# Shaping a helical minibinder against an ASCH domain

The starting design is a 93-residue minibinder that lays helices 3 and 4 against its target, an ASCH domain-containing protein from Verrucomicrobiota. Helix 3 supplies mostly nonpolar packing, while helix 4 adds salt bridges and hydrogen bonds. All structures and binding effects here are computed predictions, not measurements.

Target sequence: MIFQALSVLSPAGSLIRSGRKTIDVRDWQPPTLPLHNLLIVQNSVPLSDETPADDAGAIVALVDIVAVRDWTPEDLEKSRMETYQNGFQAWELTNVRPAAYNRFVPARLGVYELEVNPKYLMLPDGAYNYVYPEESQSGLEKDATTEP

Starting binder: GYEEMAKFLKENGIDAEKLIKQAFDFVEKAKKEKGFPEDSKQLEIVQFTANMLIILALWALAQKPEDFTEEDLEEVKEQAERLIARLEEVLSQ

Here is the predicted structure of the unmutated complex.
């Protein structure tokens, strides 16, 4: 099954999954709007024209992007950025669904296509509740995926 | 059920409960032995990767033996090994 995907540098993917980051900041526009069921792929290697891919990407969430607008100083906390810079775009992350996959996938530049075997795409209800039953019920947060 | 699937996996070389325990042990080692700060990238990577290992094990336990092929068994083994290797790599830093 082919999904559209967007790579983010650690820890942005964990912050998106936990709901702490609700804006992704880019200086470019998505190829289309809306983007539904966009796979968020987190990796630890900065991507560039010189390093355009990283084979150790982890699927961490499915999101929808239905609005892109100018990034503003008021968005700093929602984007989890340290400093504001004029001229960037705020990609609003909505309908965030924690996800996992049974293997690493490529992280690539831009919005790209990623083939995923849906048998191994693990969505949150069963697995998440088994791993963190108390925290997923009491809420949240940012520590739900990162605490034993 | 769960107990039946756990037995099936173990008979085929996948000890799902051991994988979950290893994941918790890696997080404990990162926090206490290595002393990674709470806001460090190293601790975040360890916690995230350990959680992937737990989710993989729980996903396998949620399947039925009659639906689990040799290819599925090989895939779980391969990915568990990769996740453990990643955890060991980060903790060696």
């Amino acid at each position: 099954m082919i999904f559209q995907a967007l790579s983010v540098l650690s820890p942005a993917g964990s912050l998106i999954r936990s709901g702490r980051k609700t804006i992704d900041v880019r200086d470019w526009q998505p190829p289309t709007l809306p983007l539904h069921n966009l796979l968020i792929v987190q990796n630890s290697v900065p991507l560039s024209d010189e390093t355009p891919a990283d084979d150790a990407g982890a699927i961490v969430a499915l999101v929808d992007i239905v609005a892109v607008r100018d990034w503003t100083p008021e968005d700093l906390e929602k984007s989890r950025m340290e400093t504001y810079q004029n001229g960037f775009q705020a990609w609003e992350l909505t309908n965030v669904r924690p996800a996992a996959y049974n293997r690493f996938v490529p992280a690539r530049l831009g919005v790209y296509e990623l083939e995923v075997n849906p048998k191994y795409l693990m969505l949150p209800d069963g697995a998440y509740n088994y791993v963190y039953p108390e925290e997923s019920q009491s809420g949240l947060e940012k520590d739900a995926t990162t605490e034993p | 059920g769960y107990e039946e699937m756990a037995k099936f996996l173990k008979e085929n070389g996948i000890d799902a409960e051991k994988l979950i325990k290893q994941a918790f042990d890696f997080v404990e080692k990162a926090k206490k032995e290595k002393g990674f700060p709470e806001d460090s990238k190293q601790l975040e990577i360890v916690q995230f990767t350990a959680n992937m290992l737990i989710i993989l094990a729980l996903w396998a336990l949620a399947q039925k033996p009659e639906d689990f092929t040799e290819e599925d068994l090989e895939e779980v083994k391969e990915q568990a090994e990769r996740l453990i290797a990643r955890l060991e790599e980060v903790l060696s830093q």

Each design is made from the best design so far and compared with it. Replacements are always in the binder, and residues of the other chain are marked as the target's.

## Helix 4 beside target F104

Computed for E78Y with R86L: essentially unaltered binding to the target. Both sit in helix 4. E78 only grazes target R103, and tyrosine finds no lasting partner. Leucine packs against target F104 as arginine does, suggesting that a nonpolar chain can provide this contact. Neither replacement is kept.

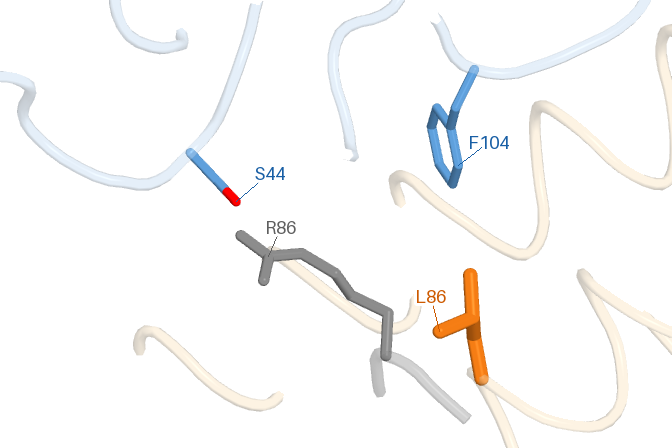
R86L near target S44 and F104, with the old side chain gray, the new one orange and target residues blue. In every panel, a dashed line is a polar contact in that particular model; a bond that most other predictions lack is treated as absent in the text.

According to the prediction, F36W with L83I makes the binder much better at holding the target. Loop position 36 has no steady target contact with either ring, and in helix 4, I83 touches target F104 less than leucine does. The pose shifts, however: binder F48 and T49 now pack on target F104, and F48 trades target V60 for Q42, while K41 and E44 lose their contacts with target S10 and P11. The gain may come from this reseating, but neither replacement can be credited alone. Both carry forward.

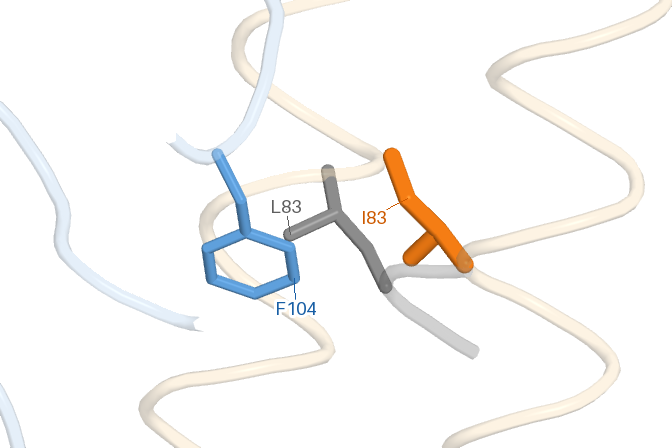
L83I beside target F104.

## Position 48 and the loop before helix 4

As far as binding the target goes, F48W is predicted to be detrimental. In helix 3, F48 packs on target Q42, A58 and F104. Tryptophan keeps A58, reaches N43 and hydrogen-bonds to S10, but gives up Q42 and F104. Binder T49 also leaves target F104. The larger, more polar ring seems to fit less well, so phenylalanine stays.

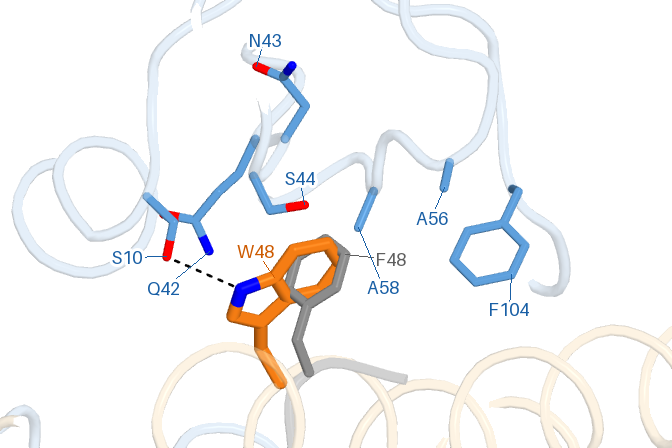
F48W among target S10, Q42, N43, A58 and F104.

For F48L with D72Q, the predicted result is rough parity with the best design so far. L48 packs on target A58 and V60, while Q72, in helix 4, loses aspartate's salt bridge to target K119. The pose shifts, and binder E44 gains hydrogen bonds to target S14 and Q42. Gains and losses may cancel, so neither replacement is shown to be harmless alone. The pair is dropped.

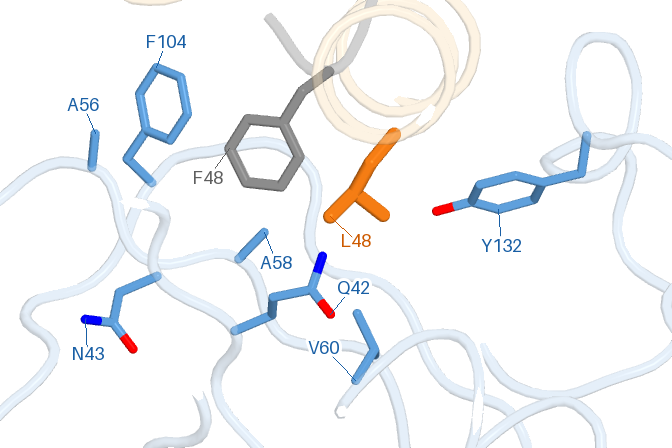
F48L near target Q42, A58, V60 and F104.

F68M is predicted to be favorable for binding. Neither side chain at this loop position makes steady contact with the target. Next door, binder D67 gains a backbone hydrogen bond to target K119, although binder I54 loses its packing on target Y130 and V131. Flexible methionine may let the loop settle differently, an indirect effect. F68M joins the best design so far.

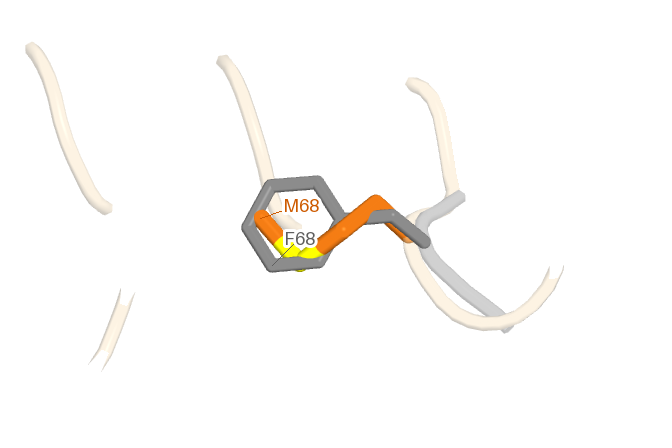
F68M, with no target residue close enough to be drawn.

## The central face of helices 3 and 4

Computed for I83E: much weaker binding to the target. Isoleucine only brushes target F104, yet with glutamate no reliable pose emerges, leaving no new contacts to interpret. A charge may be poorly tolerated beside that aromatic ring, or may disturb the binder's own packing. I83 stays.

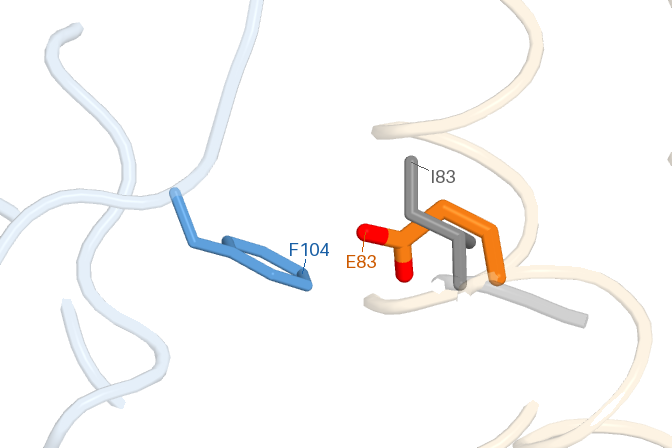
I83E next to target F104.

The prediction has F48Y making the binder worse at holding the target. Phenylalanine here packs on target Q42, N43, A58 and F104. Tyrosine retains only A58 and adds a hydrogen bond to the backbone of target A56. As with tryptophan, a new polar contact apparently fails to repay the lost packing, and the replacement is dropped.

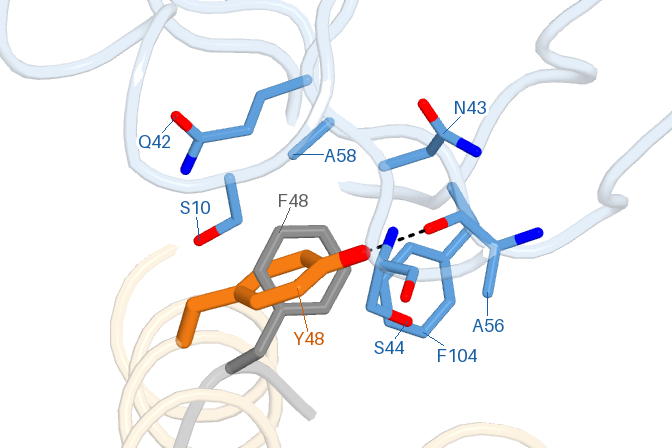
F48Y among target Q42, N43, A56, A58 and F104.

For binding the target, N51L with I55F is predicted to be strongly detrimental. In helix 3, N51 packs on target V131, whereas leucine has no steady partner. I55 lightly touches target A100, Y101, N102 and M122, while phenylalanine packs on A100 alone. The pose shifts, and binder F48 loses target N43 and F104. Extra bulk may push the helix out of place, though either replacement could be responsible. Neither is kept.

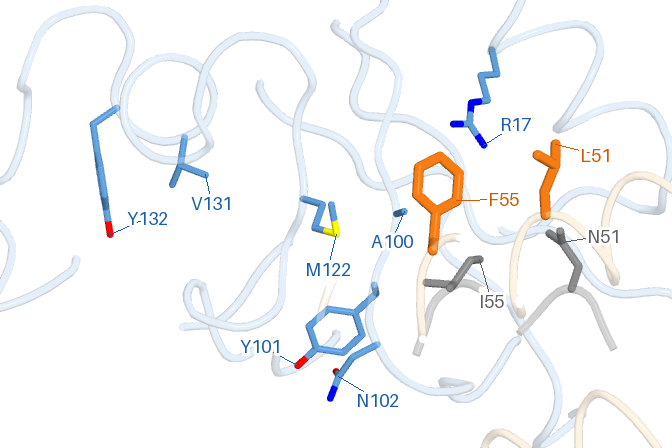
N51L and I55F near target A100, Y101, N102, M122 and V131.

With M52L and R86D, the predicted result is a large loss relative to the best design so far. M52, in helix 3, packs across target A58, R103 and F104, while R86 skims target A56 and F104. The variant has no dependable pose. Branched leucine may fit less well than methionine, and aspartate reverses a charge, but their effects cannot be separated. Both are discarded.

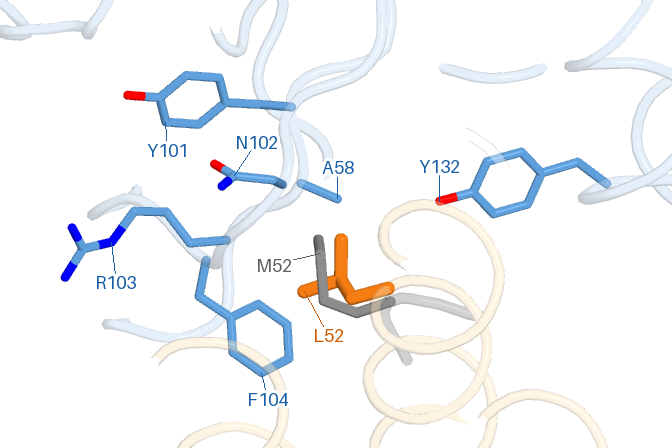
M52L near target A58, R103 and F104.

R86E is predicted to be highly unfavorable for binding. Glutamate loses arginine's light contacts with target A56 and F104, and binder T49 comes off that same ring. Target D54 lies nearby, so charge repulsion is plausible. That would fit both the loss in the aspartate design and the tolerance of leucine in its earlier pairing. R86 stays.

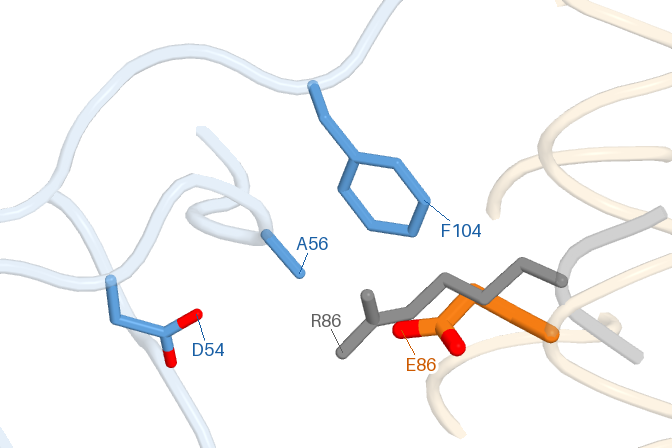
R86E near target D54, A56 and F104.

Computed for Q79N: weaker binding to the target. In helix 4, glutamine packs on target R103, whereas asparagine only grazes target N102 and R103. The amide is the same but the chain is one carbon shorter, so reach probably matters here. Q79 is retained.

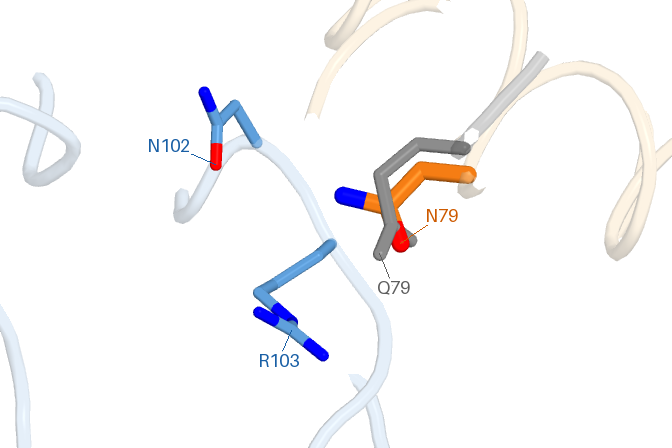
Q79N beside target N102 and R103.

## Around target R103 and the stretch from K119 to Y132

According to the prediction, L58M makes the binder much worse at holding the target. Binder L58, in helix 3, packs on target A127. Methionine gives that up for a glancing contact with target Y130, and binder F48 loses target N43. The longer chain may be hard to accommodate, though these modest contact changes hardly explain so large a loss. It is not kept.

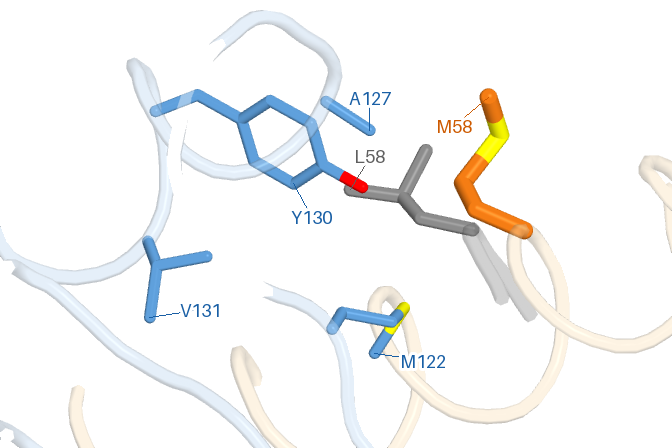
L58M near target M122, A127, Y130 and V131.

As far as binding goes, D72P is predicted to be severely detrimental. The salt bridge to target K119 gives way to a faint contact with target Y120, and the pose shifts. The earlier design containing D72Q also loses this bridge yet holds level, so proline's rigid backbone and missing amide hydrogen may be the bigger problem for helix 4. D72 stays.

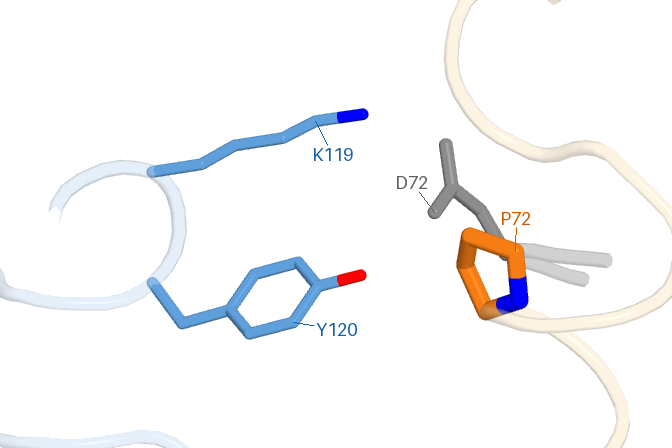
D72P beside target K119 and Y120.

For E75F, predicted binding shows a large loss against the best design so far. From helix 4, E75 forms a salt bridge with target R103 and a hydrogen bond with target Y120. Phenylalanine packs on R103 but can reproduce neither bond, and binder Q79 loses its own contact with that arginine. This spot appears to need the carboxylate, which is retained.

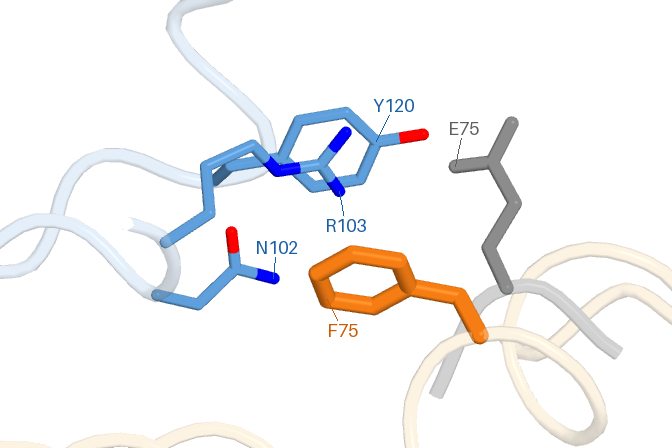
E75F near target N102, R103 and Y120.

F48Y with E75V is predicted to be very unfavorable for binding. Y48 hydrogen-bonds to the backbone of target Q42, A56 and A58 but loses packing on target N43 and F104. V75 scarcely reaches target R103 and makes neither of glutamate's polar bonds. F48Y already costs something alone, and removing the carboxylate probably adds to that. Both are dropped.

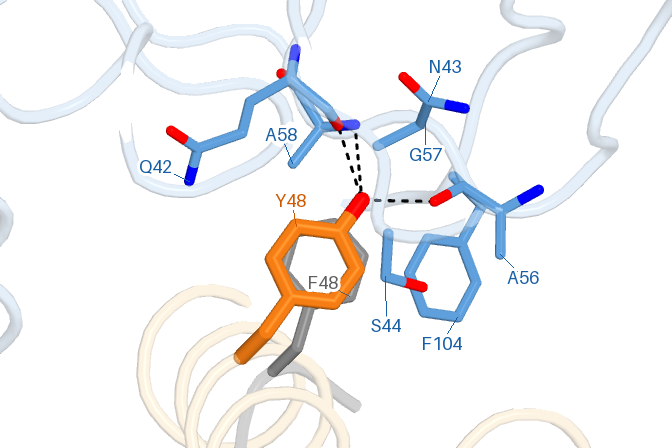
F48Y among target Q42, S44, A56, A58 and F104.

Computed for N51F with M52E: much weaker binding to the target. Position 51 trades target V131 for R17. E52 still packs on target A58 and F104 but loses R103, forming no salt bridge despite the opposite charge. The pose shifts, and binder F48 and T49 both leave target F104. A bulky ring and a charge in a largely nonpolar patch are both plausible causes. Neither carries forward.

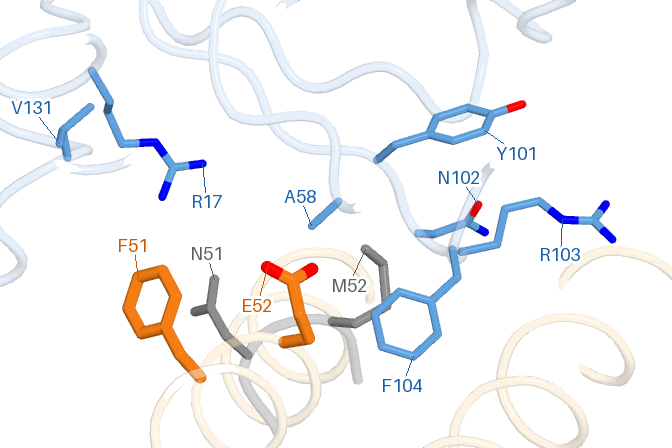
N51F and M52E near target R17, A58, R103, F104 and V131.

According to the prediction, L58A makes the binder better at holding the target. Where leucine packs on target A127, alanine lightly touches target L123, A127, Y130 and V131. The pose shifts and brings in helices 1 and 2: binder Y2, I20 and F24 pack on target Y130, V131 and Y132, respectively. Binder F48 loses target Q42, N43 and F104 in exchange. A small side chain seems to let this part of the target nestle closer, consistent with the loss for methionine. L58A is kept.

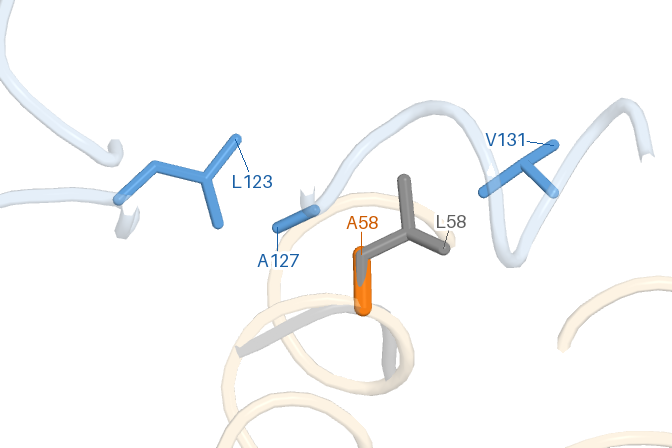
L58A near target L123, A127 and V131, with the earlier binder superimposed on the new pose.

## What this target wants

The best design overall carries F36W, L58A, F68M and L83I. It has a confidently modelled interface and is predicted to bind far better than the start.

Final binder: GYEEMAKFLKENGIDAEKLIKQAFDFVEKAKKEKGWPEDSKQLEIVQFTANMLIILAAWALAQKPEDMTEEDLEEVKEQAERIIARLEEVLSQ

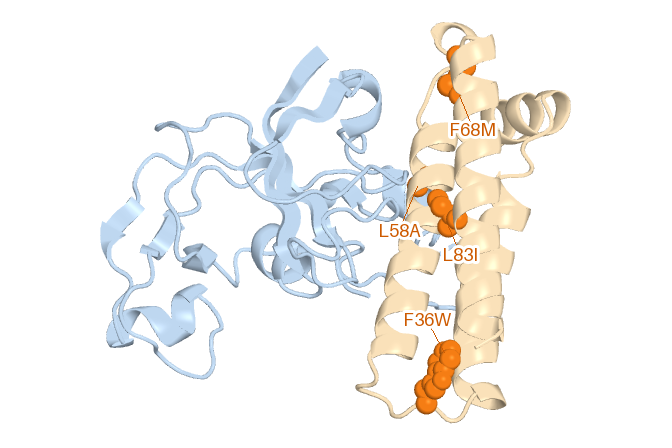
The whole final complex, with the target pale blue, the binder pale orange and side chains that differ from the start as orange spheres.

The predictions favor a largely nonpolar helix 3, with binder F48, M52 and I55 covering target A58, V60, A100, Y101 and F104. At binder position 48, phenylalanine does better than tyrosine or tryptophan. Position 58 favors small alanine, which appears to let helices 1 and 2 reach target Y130 to Y132. M68 and the W36/I83 pair seem to help indirectly, through how the binder sits.

On helix 4, the predictions favor E75 for target R103 and Y120, and the reach of glutamine at position 79. D72 pairs with target K119, though that bridge may be replaceable. They argue against acids at binder positions 83 and 86, proline at 72, nonpolar replacements at 75 and methionine at 58. The paired changes tried at 51, 52 and 55 are also best avoided, although their individual effects remain unresolved.